Designing a minibinder against a MarR family regulator

The surface this binder covers takes in helical stretches, neighbouring strands and the loops beside them, on a bacterial MarR family EPS-associated transcriptional regulator. The structures and outcomes described here are all computational predictions about the interface, and none has been measured.

The target sequence is MNTGLGLEIQYRLLKLLSNEAGLSQREMAKRIGVSLGIVNVFLADLSRRGLVIVQRTRMIGNRMKYRYLLTSAGMEEKTRLAMNFLKLRIEDYEKIKSEIRELAEEVAPPEEVLLKGRAKGTT

The 80-residue starting binder is SLKEMLKVIVEFFAAAIIEDVTEEAVEEGKITEKTAEKIIKEMMKEAKEKIKDVDLEDPGERAKFYDMMEEKVIERVKSQ

In silico complex, binder last:
Amino acid sequence: MNTGLGLEIQYRLLKLLSNEAGLSQREMAKRIGVSLGIVNVFLADLSRRGLVIVQRTRMIGNRMKYRYLLTSAGMEEKTRLAMNFLKLRIEDYEKIKSEIRELAEEVAPPEEVLLKGRAKGTT
Amino acid sequence: SLKEMLKVIVEFFAAAIIEDVTEEAVEEGKITEKTAEKIIKEMMKEAKEKIKDVDLEDPGERAKFYDMMEEKVIERVKSQ
């Protein structure tokens, strides 16, 4: 649940529910590419935390329809997770940018080549 | 207790899975409404018994239980 993969699954579920009310667990599992059992474990946890509401309505006969809806707290948690992932991506970008700059300096012409067009003044 | 609370939660979500599978089967014309009601009752009875053998504090075992229940409901629908 709190591993990097677990946080990604949690975010993707919250995002799906923010965009499409009334998805079934089977539909969510298909969209995310994980088993139904995994989706269910995460939904149960999100529901316990007040981030998702489970609606149960009576169908014709004695059958029930289940729907999963994002609460305002769930929307806030989705945004919080997105901001945290964004911060991590920005940090990765800055590291890659720094590495590129360092490599560019290693392949740049030597400074002495750039300076040889000036009068040599060692006074 | 935590175990009693988890049992209630797992039974609730087991019912959701059973209902989702049987609802789809009715909509596809594979079973009647009456047959769906029968399957739901039978599968809930089985789920409540099988939960006793699950380490409910282990999320992996809960996930496996849900996957097993989905498979069993699908098989019960096909056997009609």
């Amino acid at each position: 649940m709190n591993t990097g993969l677990g946080l990604e699954i949690q975010y993707r579920l919250l995002k799906l529910l923010s965009n499409e009310a009334g998805l079934s667990q089977r539909e969510m599992a298909k969209r995310i590419g994980v088993s139904l059992g995994i989706v269910n474990v995460f939904l149960a946890d999100l529901s316990r935390r007040g981030l998702v509401i489970v609606q149960r309505t009576r169908m014709i006969g004695n059958r029930m329809k289940y729907r999963y809806l994002l609460t305002s707290a769930g929307m806030e948690e989705k945004t919080r997770l997105a901001m945290n992932f964004l911060k991590l991506r920005i940090e990765d970008y800055e590291k890659i940018k720094s590495e590129i700059r360092e490599l560019a300096e290693e392949v740049a012409p030597p400074e002495e080549v750039l300076l040889k067009g000036r009068a040599k003044g060692t006074t | 207790s935590l175990k009693e609370m988890l049992k209630v939660i797992v039974e609730f979500f087991a019912a959701a899975i059973i209902e989702d599978v049987t609802e789809e089967a009715v909509e596809e014309g594979k079973i009647t409404e009456k047959t769906a009601e029968k399957i739901i009752k039978e599968m809930m009875k089985e789920a409540k018994e099988k939960i006793k053998d699950v380490d409910l504090e282990d999320p992996g075992e809960r996930a496996k239980f849900y996957d097993m229940m989905e498979e069993k409901v699908i098989e019960r629908v096909k056997s009609q």

The binder's first helix lays F12 and F13 across a patch that includes the target's L43, A44, V54 and Y66. Its second helix meets the target loop around R63, and its third lies against the target's S35 to V41. Each candidate carries mutations in the binder and is compared with the parent, the best design up to that point.

In the binder's third helix, D67 hydrogen-bonds to the target's S35 and the backbone of G37. Is the D67N variant predicted to be a stronger binder than the parent? No, about equivalent, so the parent stays. Asparagine keeps the G37 bond but loses the one to S35. A similarly shaped polar group seems to serve here even without the charge.

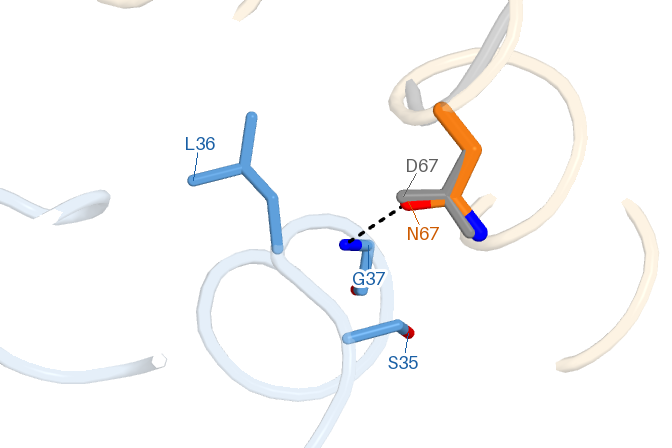
D67N beside the target's S35, L36 and G37, with the old side chain gray, the new one orange and target residues blue. Here and below, any dashes link polar atoms that lie close in one sampled model; the description keeps to bonds found in a majority of the models.

Next door, the binder's Y66 rests against the target's G37, N40 and V41. Would Y66M help or hurt the modelled interaction? It helps, and the candidate becomes the parent. Methionine touches only N40, so the gain does not come from added contacts. A slim, flexible chain may settle against this target helix more easily than a rigid ring.

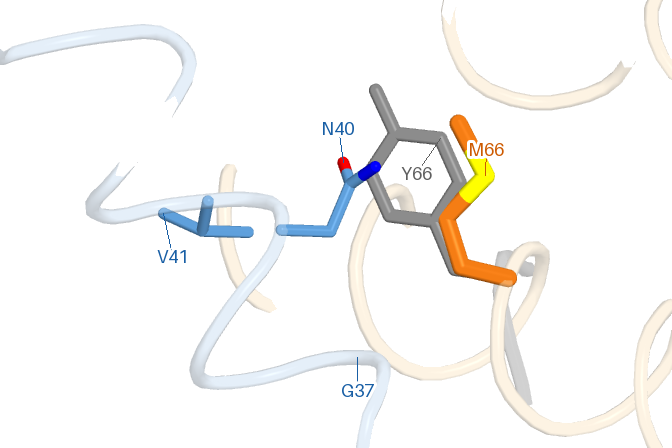
The binder's Y66M with the target's G37, N40 and V41.

E19, in the first helix, lies against the target's R63, M64 and Y66 and hydrogen-bonds to the M64 backbone. Is E19R a neutral change for predicted binding? No, it is detrimental and is dropped. Arginine still touches M64 and Y66, but leaves R63 and bonds to the N62 backbone instead. The binder's E23 also loses its salt bridge to the target's K65. A positive charge probably sits poorly beside this basic stretch.

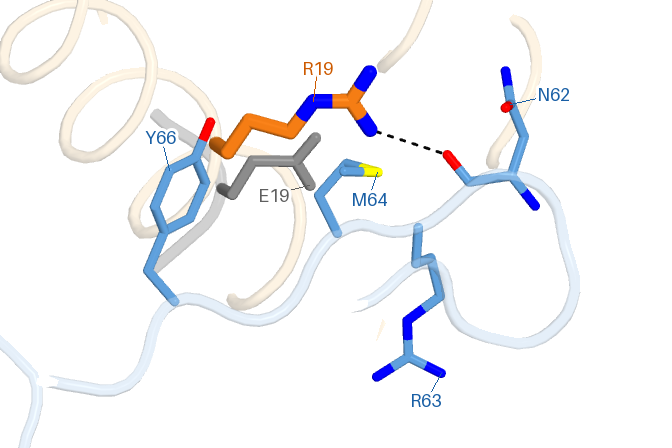
E19R with the target's N62, R63, M64 and Y66.

The binder's small A16, also in the first helix, sits against the target's Y66. Does A16Q leave the target bound more firmly in the model? No, less firmly, so alanine stays. Glutamine still touches Y66, but the binder's E19 loses hold of the target's M64, and F13 of the target's L43. The longer side chain may push its neighbours away, which a new salt bridge from binder D20 to target R26 does not make up for.

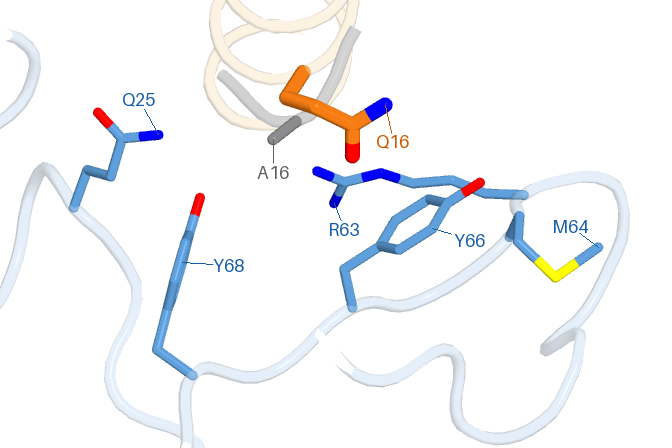
A16Q among the target's Q25, R63, M64, Y66 and Y68.

One position along, I17 leans on the target's L36. Is I17K expected to bind more strongly than the parent? No, far more weakly, and it is discarded. The prediction finds no reliable placement for the binder, so there are no new contacts to read. One possibility is that a long, positive side chain fits badly in a spot close to the target's R26.

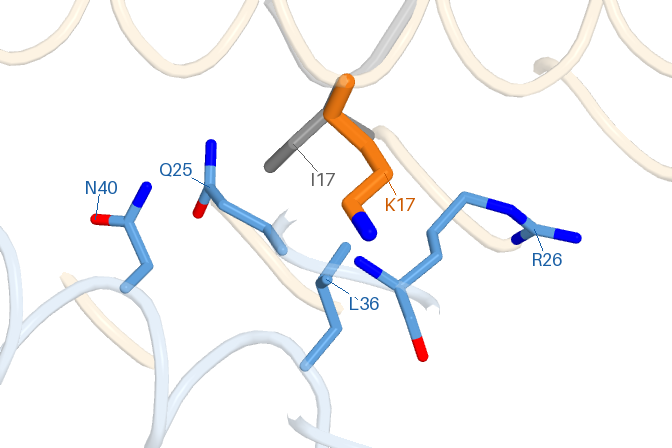
I17K, laid onto the parent's pose, with the target's Q25, R26, L36 and N40.

In the current parent, D67 hydrogen-bonds to the target's S35 and the backbones of L36 and G37. Would D67I help or hurt predicted binding? It hurts badly, and aspartate remains. No trustworthy complex emerges. These target residues mark the start of a helix, where exposed backbone NH groups favor an acceptor. Aspartate and asparagine can supply one, whereas the isoleucine side chain cannot, which may explain the difference.

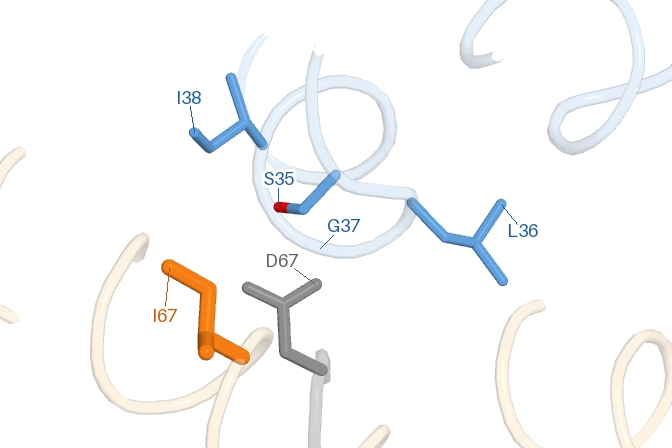
D67I with the target's S35, L36, G37 and I38.

D20, in the first helix, only grazes the target's S24, Q25, R26 and Y66. Is D20E neutral as far as computed binding goes? No, it is beneficial, and it is carried forward. Glutamate lies against S24 and Q25 and hydrogen-bonds to the Q25 backbone and the target's Y68. One extra methylene apparently brings the same acidic group within reach of these partners.

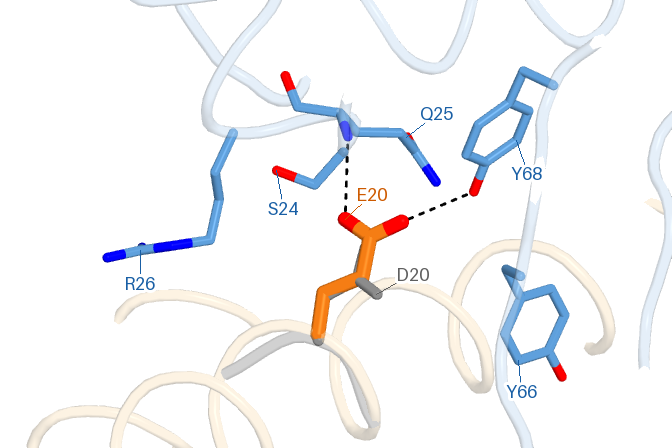
D20E with the target's S24, Q25, R26, Y66 and Y68.

With E20 now bridging the target's Q25 backbone and Y68, does E20I give a firmer predicted hold than the parent? No, a much looser one, so glutamate stays. The model cannot place this candidate with confidence. Isoleucine is branched and nonpolar, and it would probably cover those polar groups without offering them hydrogen bonds.

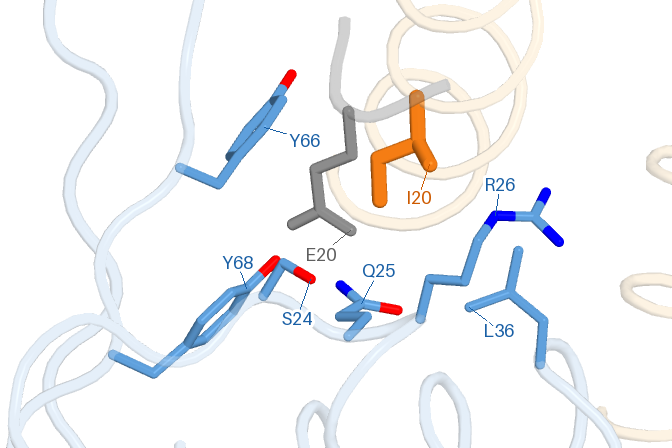
E20I with the target's S24, Q25, R26, L36, Y66 and Y68.

The binder's neighbouring V21 touches the target's R26. Is the V21I variant a stronger binder in the prediction? Yes, and it becomes the parent. Isoleucine also touches R26, while the target's N40 gains contact with the binder's I17 and a hydrogen bond to the backbone of F13. The slightly larger side chain may fit the arginine's hydrocarbon stem better and help seat the first helix.

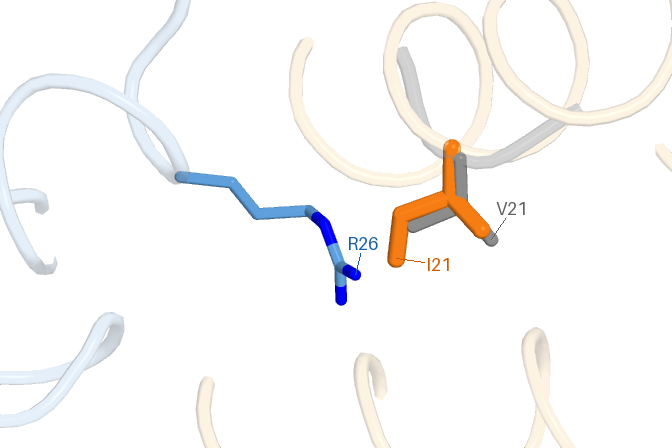
V21I against the target's R26.

In this parent, E20 lies against the target's S24, Q25 and Y68, with its hydrogen bonds intact. Would E20F help or hurt the modelled interaction? It hurts greatly and is set aside, with no dependable binding arrangement to inspect. A ring might look like a good partner for Y68, but phenylalanine is bulky and, like isoleucine, cannot replace the glutamate's hydrogen bonds.

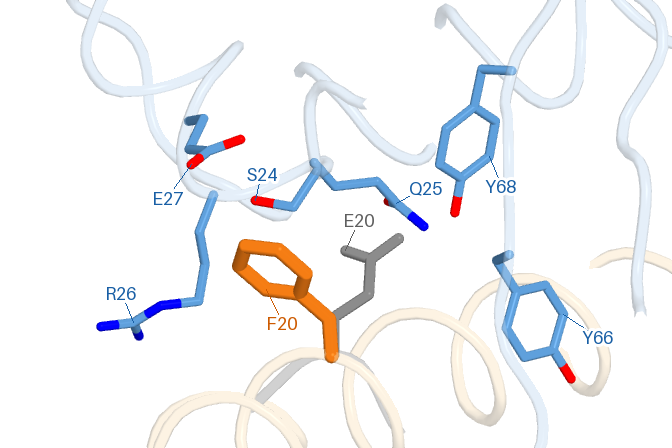
E20F, laid onto the parent's pose, with the target's S24, Q25, R26, E27, Y66 and Y68.

Back in the third helix, M66 rests on the target's N40. Is M66L a neutral change for expected binding? No, it is strongly detrimental, and methionine is kept. Leucine still touches N40. Elsewhere, binder A63 gains contact with target I38, while binder E37 loses contact with target R63. Leucine's branching may be awkward here, but these small shifts do not explain so large a drop.

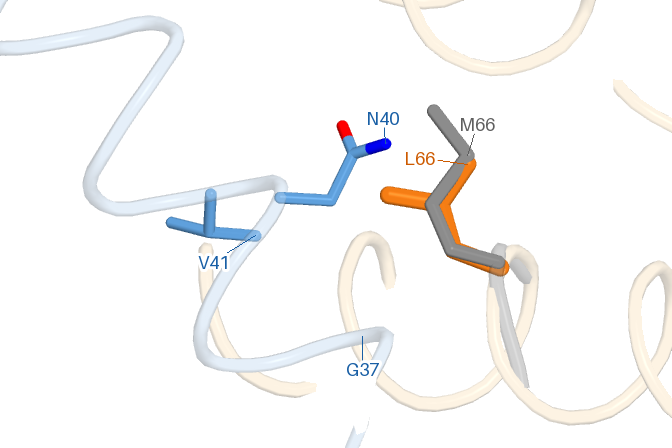
M66L with the target's G37, N40 and V41.

The binder's I17 now touches the target's L36 and N40, and E33, in the second helix, forms a salt bridge with the target's R63. Does I17D+E33D leave the target more firmly bound in the model? Yes, and both mutations are carried forward. D17 hydrogen-bonds to the target's Q25 and N40 while still touching L36, and D33 keeps the salt bridge. The binder's M66 also gains contact with the target's L36 and G37. The new hydrogen bonds are a plausible source of the gain, but neither mutation is tested alone, so the credit belongs to the pair.

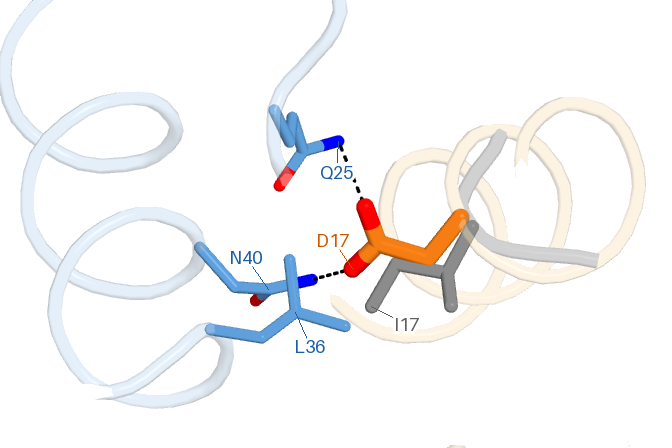
I17D with the target's Q25, L36 and N40.

D67 still hydrogen-bonds to the target's S35 and the G37 backbone. Is D67N predicted to bind more strongly than this newer parent? No, the two are about equivalent, and the parent is unchanged. This time asparagine keeps both bonds, again suggesting that the site needs a hydrogen-bonding group more than a negative charge.

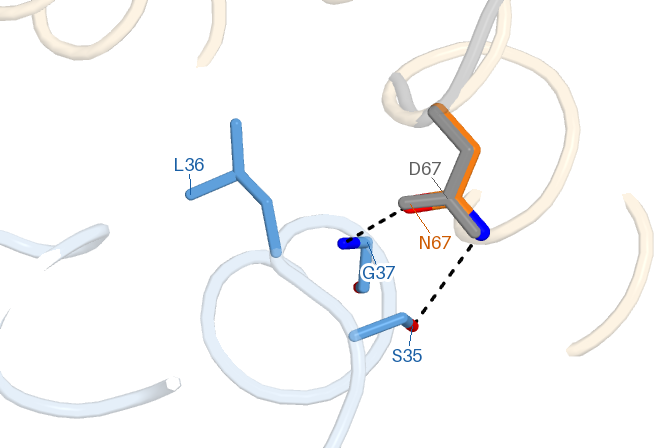
D67N in the newer parent, with the target's S35, L36 and G37.

E19 continues to touch the target's R63, M64 and Y66 and to bond to the M64 backbone. Would E19D help or hurt computed binding? Neither, really, so E19 stays. The shorter aspartate gives up R63 and M64 but hydrogen-bonds to Y66. Taken with the arginine result, this suggests that charge matters more here than any particular hydrogen bond.

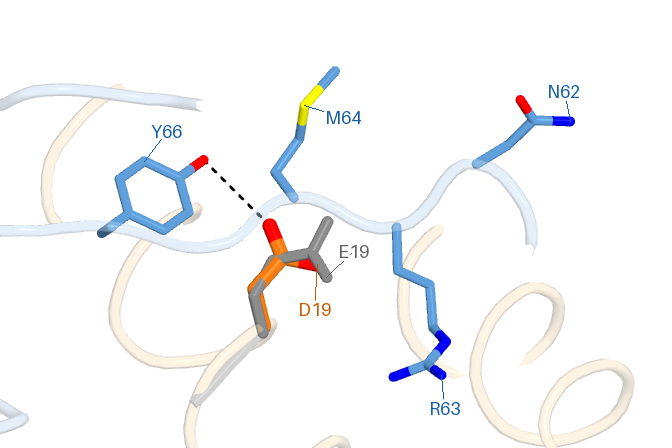
E19D with the target's N62, R63, M64 and Y66.

The binder's A16 still sits against the target's Y66. Is A16L neutral for predicted binding? No, it is detrimental and is not kept. Leucine reaches the target's V54 and Y68 as well as Y66, but the binder's F12 loses contact with that Y66, and E19 again lets go of the target's M64. As with glutamine, the added bulk seems to cost the neighbours more than it contributes.

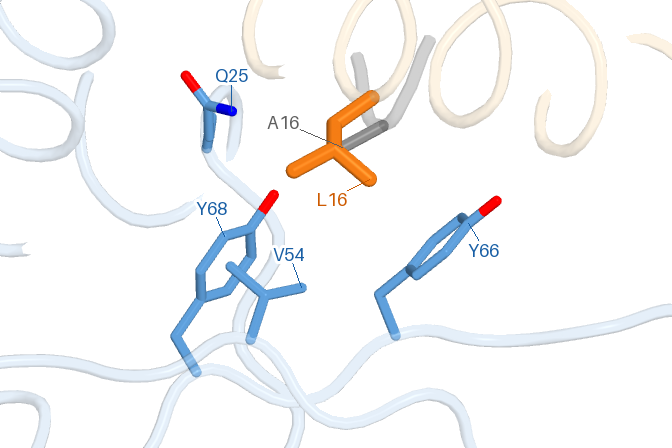
A16L with the target's Q25, V54, Y66 and Y68.

Beside it, A15 makes only glancing contact with the target's Y66. Does A15I make the modelled hold any firmer? No, it is about as firm, and the parent stands. Isoleucine also just brushes Y66, with small gains and losses elsewhere. This position probably lies at the rim of the interface, where extra bulk has room but little to grip.

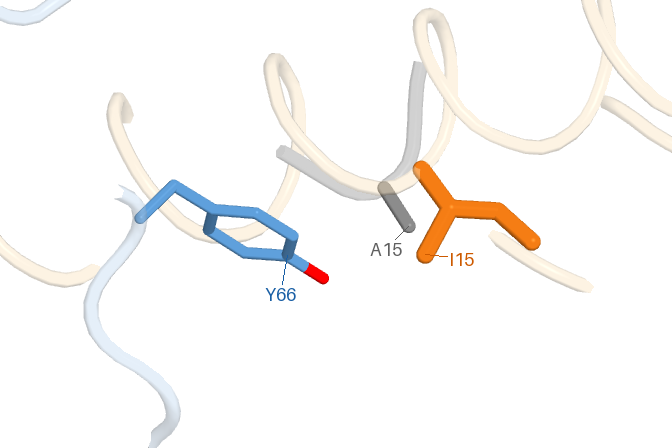
A15I near the target's Y66.

The binder's A16 touches the target's Y66, and D33 pairs with the target's R63. Is A16E+D33E expected to be a stronger binder than the parent? No, far weaker, and both mutations are dropped. The model gives no credible complex. Earlier parents tolerate E33, and the other enlargements of A16 fare poorly, so a crowded charge at 16 is the likelier cause, although this candidate cannot separate the two.

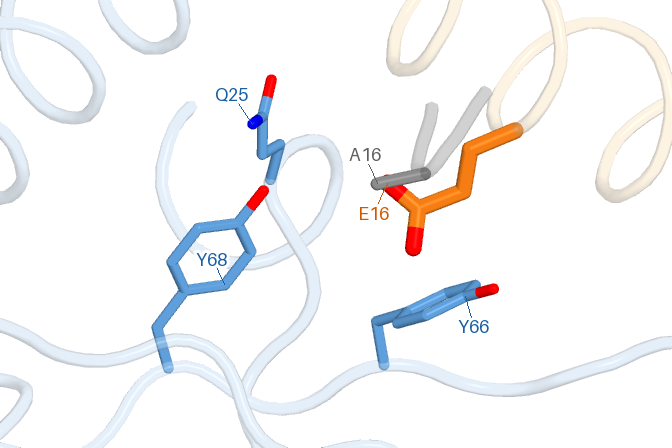
A16E with the target's Q25, Y66 and Y68.

F13, in the first helix, spreads across the target's L43, A44, S47 and V54, and its backbone hydrogen-bonds to N40. Would F13P help or hurt the predicted interaction? It hurts severely, so phenylalanine stays. The binder shifts on the target, leaving proline against Q25. Binder F12 loses contact with target V54, and binder D17 loses its bond to Q25. Proline removes the large ring and tends to distort helices, and either effect could unseat the binder.

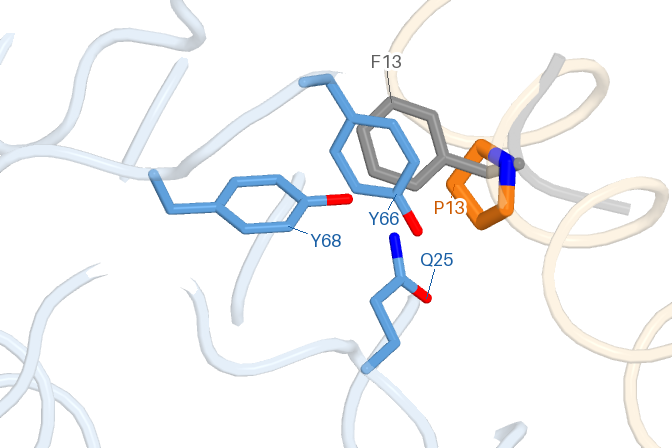
F13P with the target's Q25, Y66 and Y68, the old binder laid onto the new pose.

The best design overall is the parent formed by I17D+E33D, which carries I17D+D20E+V21I+E33D+Y66M relative to the start. It is predicted to bind far better than the starting binder, with a confidently modelled interface.

Its sequence is SLKEMLKVIVEFFAAADIEEITEEAVEEGKITDKTAEKIIKEMMKEAKEKIKDVDLEDPGERAKFMDMMEEKVIERVKSQ

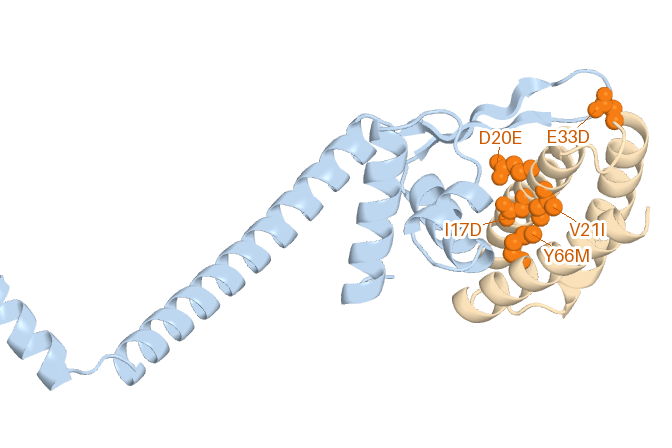
The whole final complex, with the target pale blue, the binder pale orange and the side chains that differ from the start as orange spheres.

So what does this target want from a binder? The predictions favor a first helix with a nonpolar anchor, in which F12 and F13 cover the target's L43, A44, V54 and Y66, and with a small alanine at 16. Further along, they favor acidic side chains of the right reach: glutamate at 20 for the target's Q25 backbone and Y68, and aspartate at 17 for its Q25 and N40, though the latter is tested only alongside D33.

The target's arginines are ringed by binder acids, with E19, E23, D33 and E37 around R63, and E24 and E70 at R26, where isoleucine at 21 does better than valine. In the third helix, the predictions favor methionine at 66 against the target's L36, G37 and N40, and aspartate or asparagine at 67 beside its S35 and G37. Position 19 accepts either acid, and 15 tolerates extra bulk. The changes to avoid, by these predictions, are positive charge at 17 or 19, larger side chains at 16, nonpolar replacements at 20 or 67, leucine at 66 and proline at 13.